Scientist: One arginine stands out at this site: it sits on a target helix among mostly greasy neighbours, close to an exposed strand edge. The target is the polyphosphate kinase N-terminal domain protein from Acinetobacter sp. 1564232, and the binder is a small designed protein. Here are the two chains.
Target: MTSWPTLASSNQHNLETYINRELSLLEFHKRVLAQAKDIEHPLLERLNFLIIFSRNLDEFFEIRVASLIQKISLMSQATGPEGLPLVEVLKQISKNAHEAVEEQYKILNYTLLPQLQGYGVHLALLQIG
Starting binder: NDDDDADYLHGFRFEFPDADGKADGPENQLTVPVPIPKGKSAKELADIKRDKLIEEGKKSSLSPENKAKFRRILKHLFEPQ

Colleague: That arginine is target Arg55. Structures and outcomes here are all calculated, never measured. In the starting design, binder strand 1 pairs backbone to backbone with the target strand from Val121 to Gln127. Binder Ile36 and Pro37 reach Arg55, helix 1 lies near target Asn48, and helix 2 sits by target Leu44 and Tyr119. That is the first incumbent.

Scientist: The first swap is A46V, in helix 1. What does the added bulk do?

Colleague: Predicted affinity falls. Ala46 only grazes target Glu45 and Asn48, while Val46 packs against Glu45. Binder Thr31 and Pro80 also gain contacts, with target Leu126 and Glu40. The contacts don't explain the loss, so the incumbent stays.

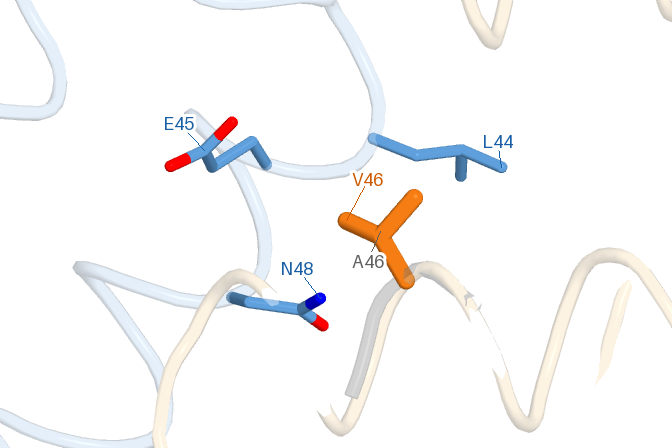
A46V beside target Leu44, Glu45 and Asn48, with the old side chain gray, the new one orange and the target's residues blue. Dashes in these pictures mark polar contacts in a single prediction; the text goes by what most predictions agree on, which may be fewer bonds.

Scientist: Next come two swaps together: L9K in strand 1 and A42G in helix 1.

Colleague: This design scores below the incumbent, which is kept. Leu9 has a backbone H-bond with target Leu126 and packs on Ile128; Lys9 keeps neither. Ala42's backbone H-bond to target Asn48 and its packing on Phe49 fade to light touches with Gly42. Pro37 also loses its backbone H-bond to Arg55. A charged lysine probably suits greasy Ile128 poorly, but the pair can't be separated.

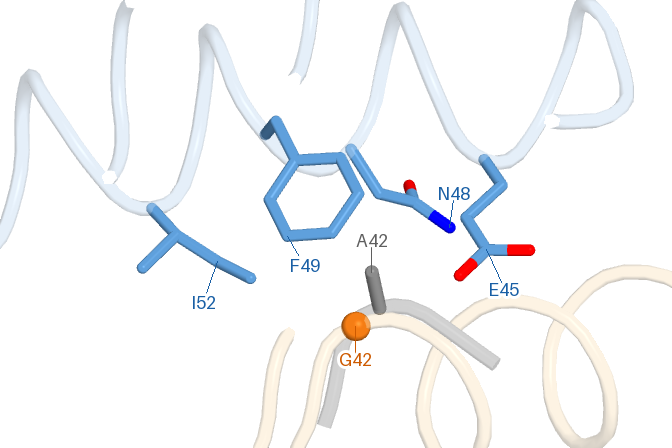
A42G with target Glu45, Asn48, Phe49 and Ile52.

Scientist: What about E15Q, at the end of strand 1, with L45F in helix 1?

Colleague: It is predicted to bind far more weakly. In the incumbent, Glu15 pairs by backbone with target Gly120 and packs on His122, while Leu45 packs on Asn48 and Ile52. The model can't place the new complex reliably, so there are no new contacts to read and no way to say which swap matters. Neither is carried forward.

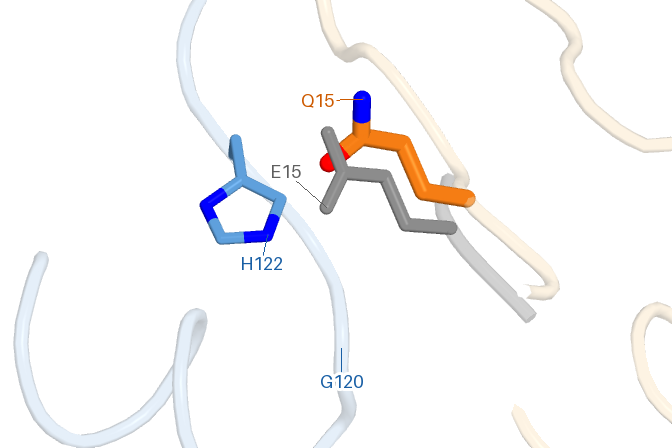
E15Q with target Gly120 and His122.

Scientist: Then L53R, alone, further along helix 1. Does a long charged side chain help there?

Colleague: Predicted affinity falls sharply, and the incumbent stands. Leu53 makes only a slight contact with target Leu44, and the position of Arg53 can't be predicted with confidence. Perhaps the charge and bulk are unwelcome where a greasy leucine was, but no contact shows it.

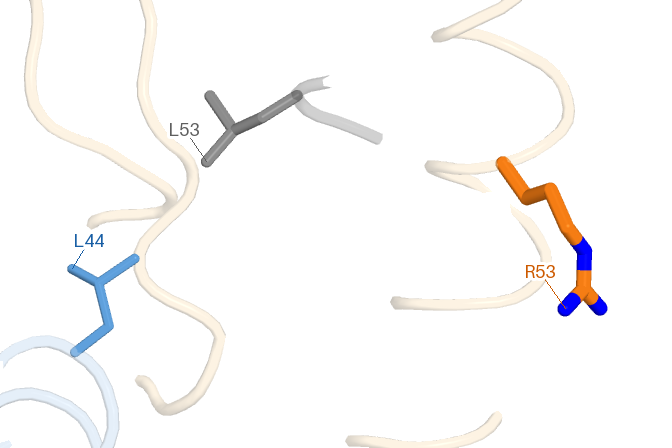
L53R, laid onto the earlier design's pose, near target Leu44.

Scientist: The next design pairs A6H, in the loop before strand 1, with I36L in strand 2.

Colleague: It scores level with the incumbent, so nothing changes. Ala6 has no steady contact, and His6 only brushes target Gln127 and Ile128. Leu36 still packs on Ile51 and keeps its backbone H-bond to Arg55, though it loses the packing there. Leucine and isoleucine are similar in size and greasiness, which may be why little shifts.

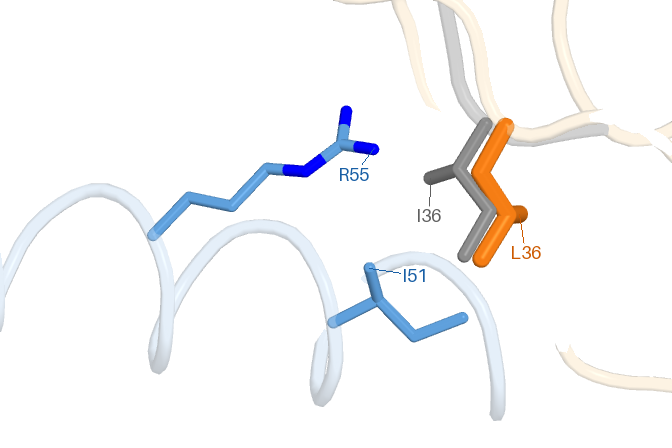
I36L with target Ile51 and Arg55.

Scientist: Now G11V, in the middle of strand 1, where glycine has no side chain.

Colleague: Here the design scores far above the incumbent and replaces it. The backbone H-bond with target Ala124 is the same before and after. The gains are at its neighbours: Asp7 pairs by backbone with Ile128, Tyr8 packs on Ile51, and His10 packs on Leu125. Ile36 and Leu45 each lose a contact, with Arg55 and Ile52. I infer that valine's bulk steadies the strand, since Val11 itself gains no listed contact.

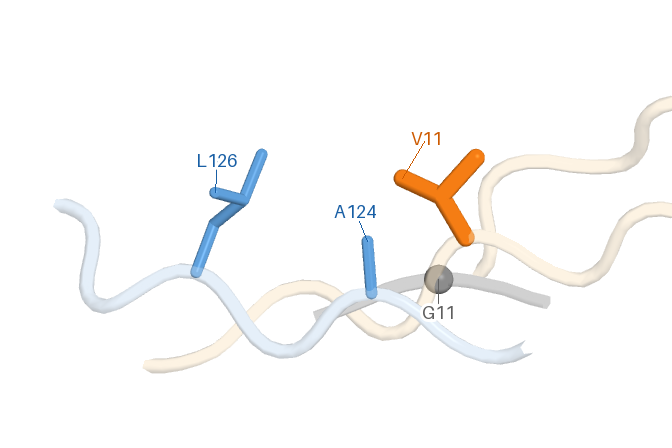
G11V with target Ala124 and Leu126.

Scientist: With Val11 in place, R13F in strand 1 is joined by L77A in helix 2.

Colleague: That pair is predicted to bind more weakly, so neither swap is kept. Phe13 holds the backbone H-bond with target His122 and adds packing on it. Ala77 keeps Tyr119 but loses Leu77's packing on Leu44 and its backbone H-bonds with Leu43 and Leu44. Glu15 loses its contacts with Gly120 and His122 too. Alanine's small size may leave Leu44 poorly covered, though the two swaps aren't tested apart.

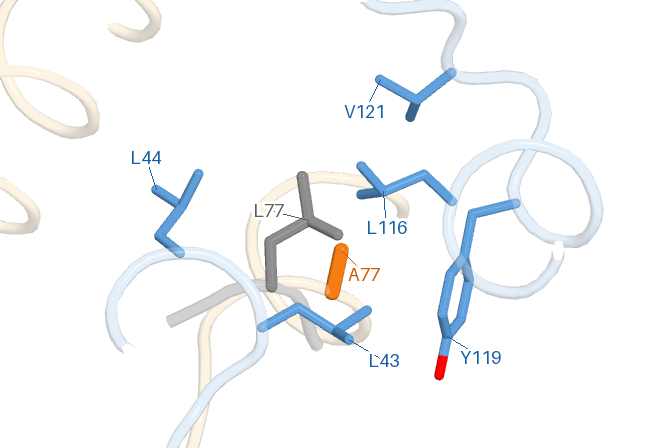
L77A with target Leu43, Leu44, Leu116, Tyr119 and Val121.

Scientist: Position 45 returns, this time alone: L45V.

Colleague: Predicted affinity falls again, and Leu45 remains. Both side chains pack on target Asn48, and Ala46 even picks up packing on Glu45. Valine is smaller than leucine, so it may simply fill the space less well.

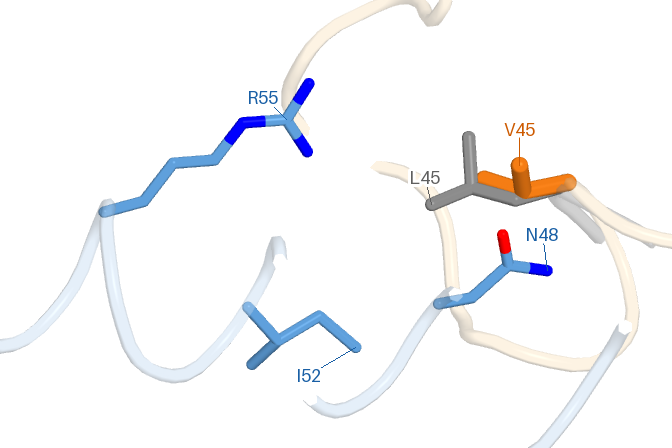
L45V with target Asn48, Ile52 and Arg55.

Scientist: D7Y puts an aromatic ring at the start of strand 1. Does it suit Arg55?

Colleague: The design scores far below the incumbent, which holds. Asp7 has a salt bridge with target Arg55 and a backbone H-bond with Ile128. Tyr7 keeps only the backbone bond. Ala6 and Val11 gain packing on Gln127 and Leu126, while Tyr8 loses Ile51. The likely cost is the negative charge facing Arg55.

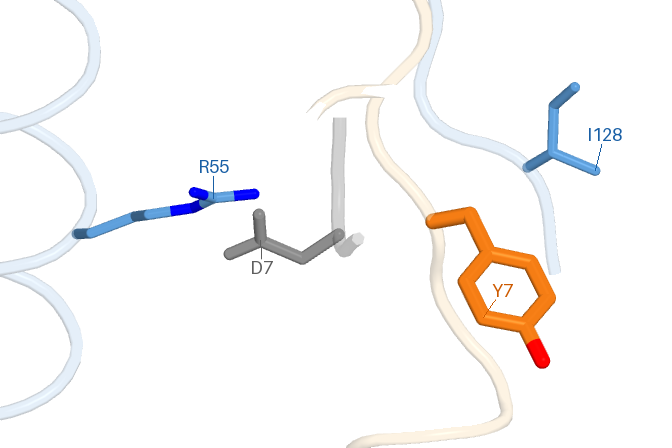
D7Y with target Arg55 and Ile128.

Scientist: Next, A6D in the loop and L45Y in helix 1.

Colleague: Predicted affinity drops a long way, and neither swap is adopted. Asp6, like Ala6, only skims target Ile128. Tyr45 keeps Asn48 and adds packing on Ile52 and an H-bond to Arg55, so on contacts alone it looks richer. Tyr8 gives up Ile51 for Leu125. The contacts don't account for the drop, and the two swaps can't be told apart.

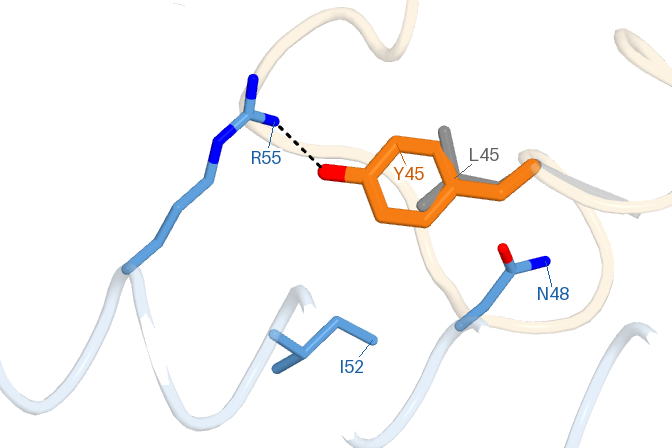
L45Y with target Asn48, Ile52 and Arg55.

Scientist: F14L, in strand 1, trades an aromatic ring for a smaller greasy side chain.

Colleague: No real change is predicted, and the incumbent keeps Phe14. Either residue packs on target Val121. Glu15 loses its backbone H-bond with Gly120 and its packing on His122, yet the outcome holds level. Perhaps Val121 needs only a greasy partner, not an aromatic one.

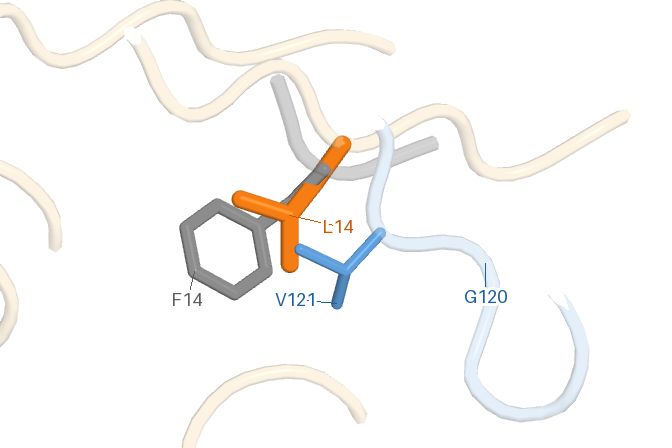
F14L with target Gly120 and Val121.

Scientist: H10K sits in strand 1, facing target leucines.

Colleague: It is predicted to bind much more weakly, so His10 stays. His10 packs on target Leu47, Ile51, Leu123 and Leu125, whereas Lys10 only grazes Leu126. Asp7 also loses its salt bridge with Arg55 and its backbone bond with Ile128. Leu9 picks up Ile51 and Leu123, which doesn't make up for it. A charged lysine is probably a poor match for that greasy patch.

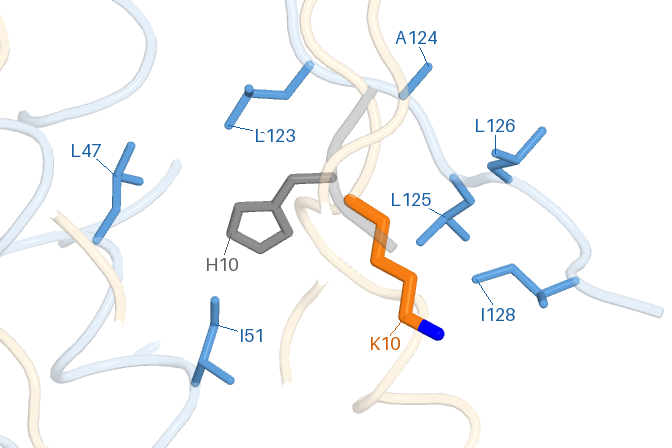
H10K with target Leu47, Ile51, Leu123, Ala124, Leu125, Leu126 and Ile128.

Scientist: The same position then takes a large aromatic, H10W, together with D7T.

Colleague: This one scores below the incumbent, and both swaps are dropped. Trp10 packs on the same target residues as His10. Thr7 keeps the backbone H-bond with Ile128 and packs on it, but the salt bridge with Arg55 is gone. Losing the charge at position 7 may be the problem, as D7Y suggests, though Trp10 can't be cleared.

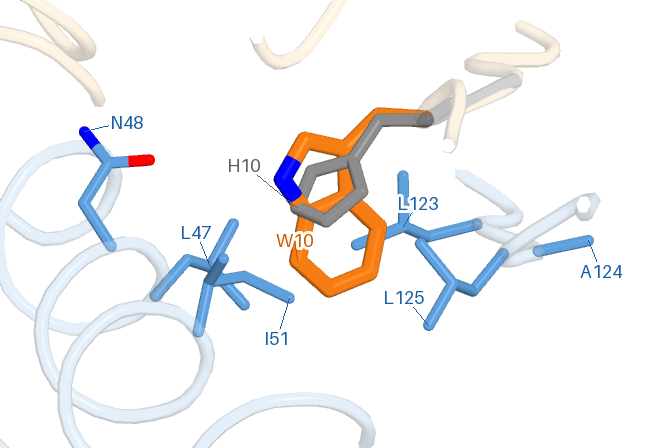
H10W with target Leu47, Asn48, Ile51, Leu123, Ala124 and Leu125.

Scientist: And H10M with I36V?

Colleague: Predicted affinity rises, and both swaps enter the incumbent. Met10 still packs on target Leu47, Ile51 and Leu123, giving up Leu125, which Tyr8 now covers. Val36 keeps Ile36's packing on Ile51 and backbone H-bond to Arg55. Greasy, uncharged methionine plausibly suits this patch, but the credit belongs to the pair.

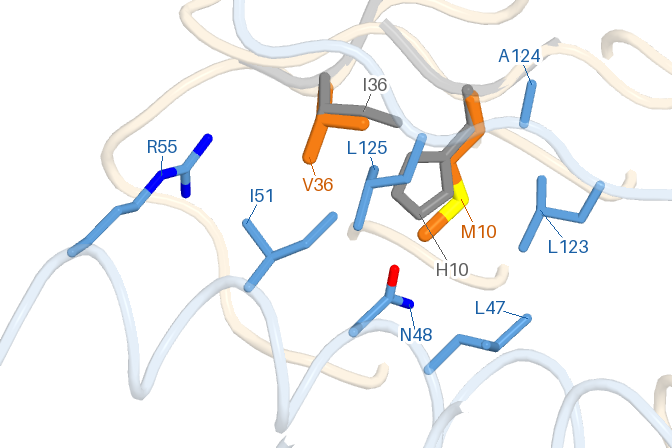
H10M and I36V with target Leu47, Asn48, Ile51, Arg55, Leu123, Ala124 and Leu125.

Scientist: D20N and G25L both sit in a loop. Do they reach the target at all?

Colleague: The design scores about the same as the incumbent, which is unchanged. Neither position has a steady target contact before or after. Ala42 loses its packing on Glu45, with no visible effect on the outcome. Distance from the interface probably explains the flat result.

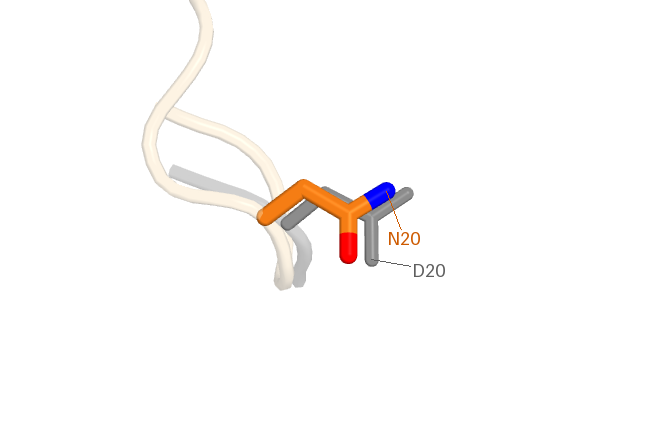
D20N, with no target residue close enough to be drawn.

Scientist: Then K49I in helix 1, which removes a charge beside target Leu44.

Colleague: The design is predicted to bind more tightly, and Ile49 is carried forward. Lys49's side chain H-bonds to target Asn48 and to the backbone of Leu44, and it packs on Leu44. Ile49 keeps only the packing. Lys43 gains Glu45 and Pro80 gains Pro42, while Ala42 and Ala46 lose Glu45. A greasy side chain may suit Leu44 better than a charged one, even at the cost of those H-bonds.

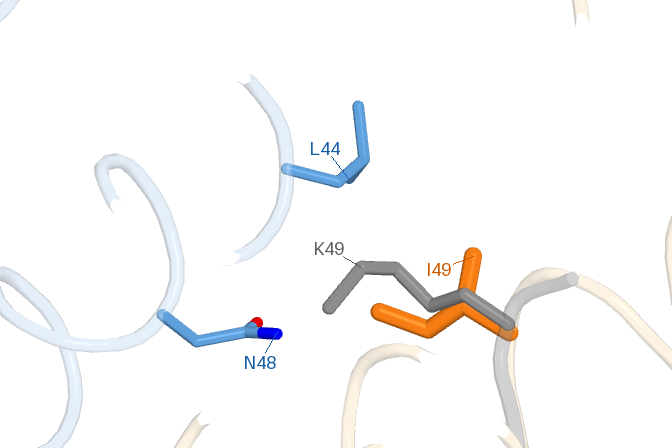
K49I with target Leu44 and Asn48.

Scientist: So which design ends up best?

Colleague: The one carrying G11V, H10M, I36V and K49I, which scores far above the start.
Final binder: NDDDDADYLMVFRFEFPDADGKADGPENQLTVPVPVPKGKSAKELADIIRDKLIEEGKKSSLSPENKAKFRRILKHLFEPQ

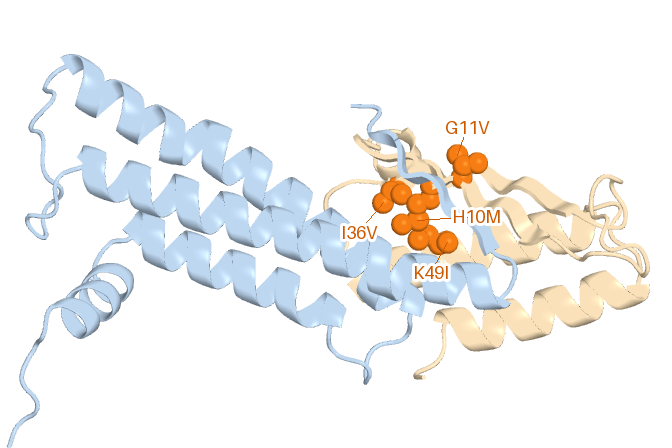
The whole final complex, target pale blue and binder pale orange, with the side chains that differ from the start as orange spheres.

Scientist: What does this target want from a binder?

Colleague: The predictions favor a strand that pairs along target residues 120 to 128, with valine rather than glycine at position 11. Position 7 wants a negative charge for Arg55: tyrosine loses heavily, and threonine loses in a pair. Position 10 faces Leu47, Ile51 and Leu123 and favors a greasy, uncharged side chain. Methionine is in a winning pair, lysine fails alone, and tryptophan remains unresolved.

On helix 1, position 45 favors leucine: valine falls alone, and phenylalanine and tyrosine fall in pairs. Position 49 favors isoleucine over lysine against Leu44. Keep Ala46 and Leu53 as they are. Leu9, Ala42 and Leu77 look worth keeping, though each is tested only in a pair. Position 14 accepts phenylalanine or leucine, and position 36 seems to tolerate similar greasy residues.

Above all, avoid placing charge against the greasy patches, and don't trust added contacts by themselves: A46V and L45Y with A6D both gain some and still score lower.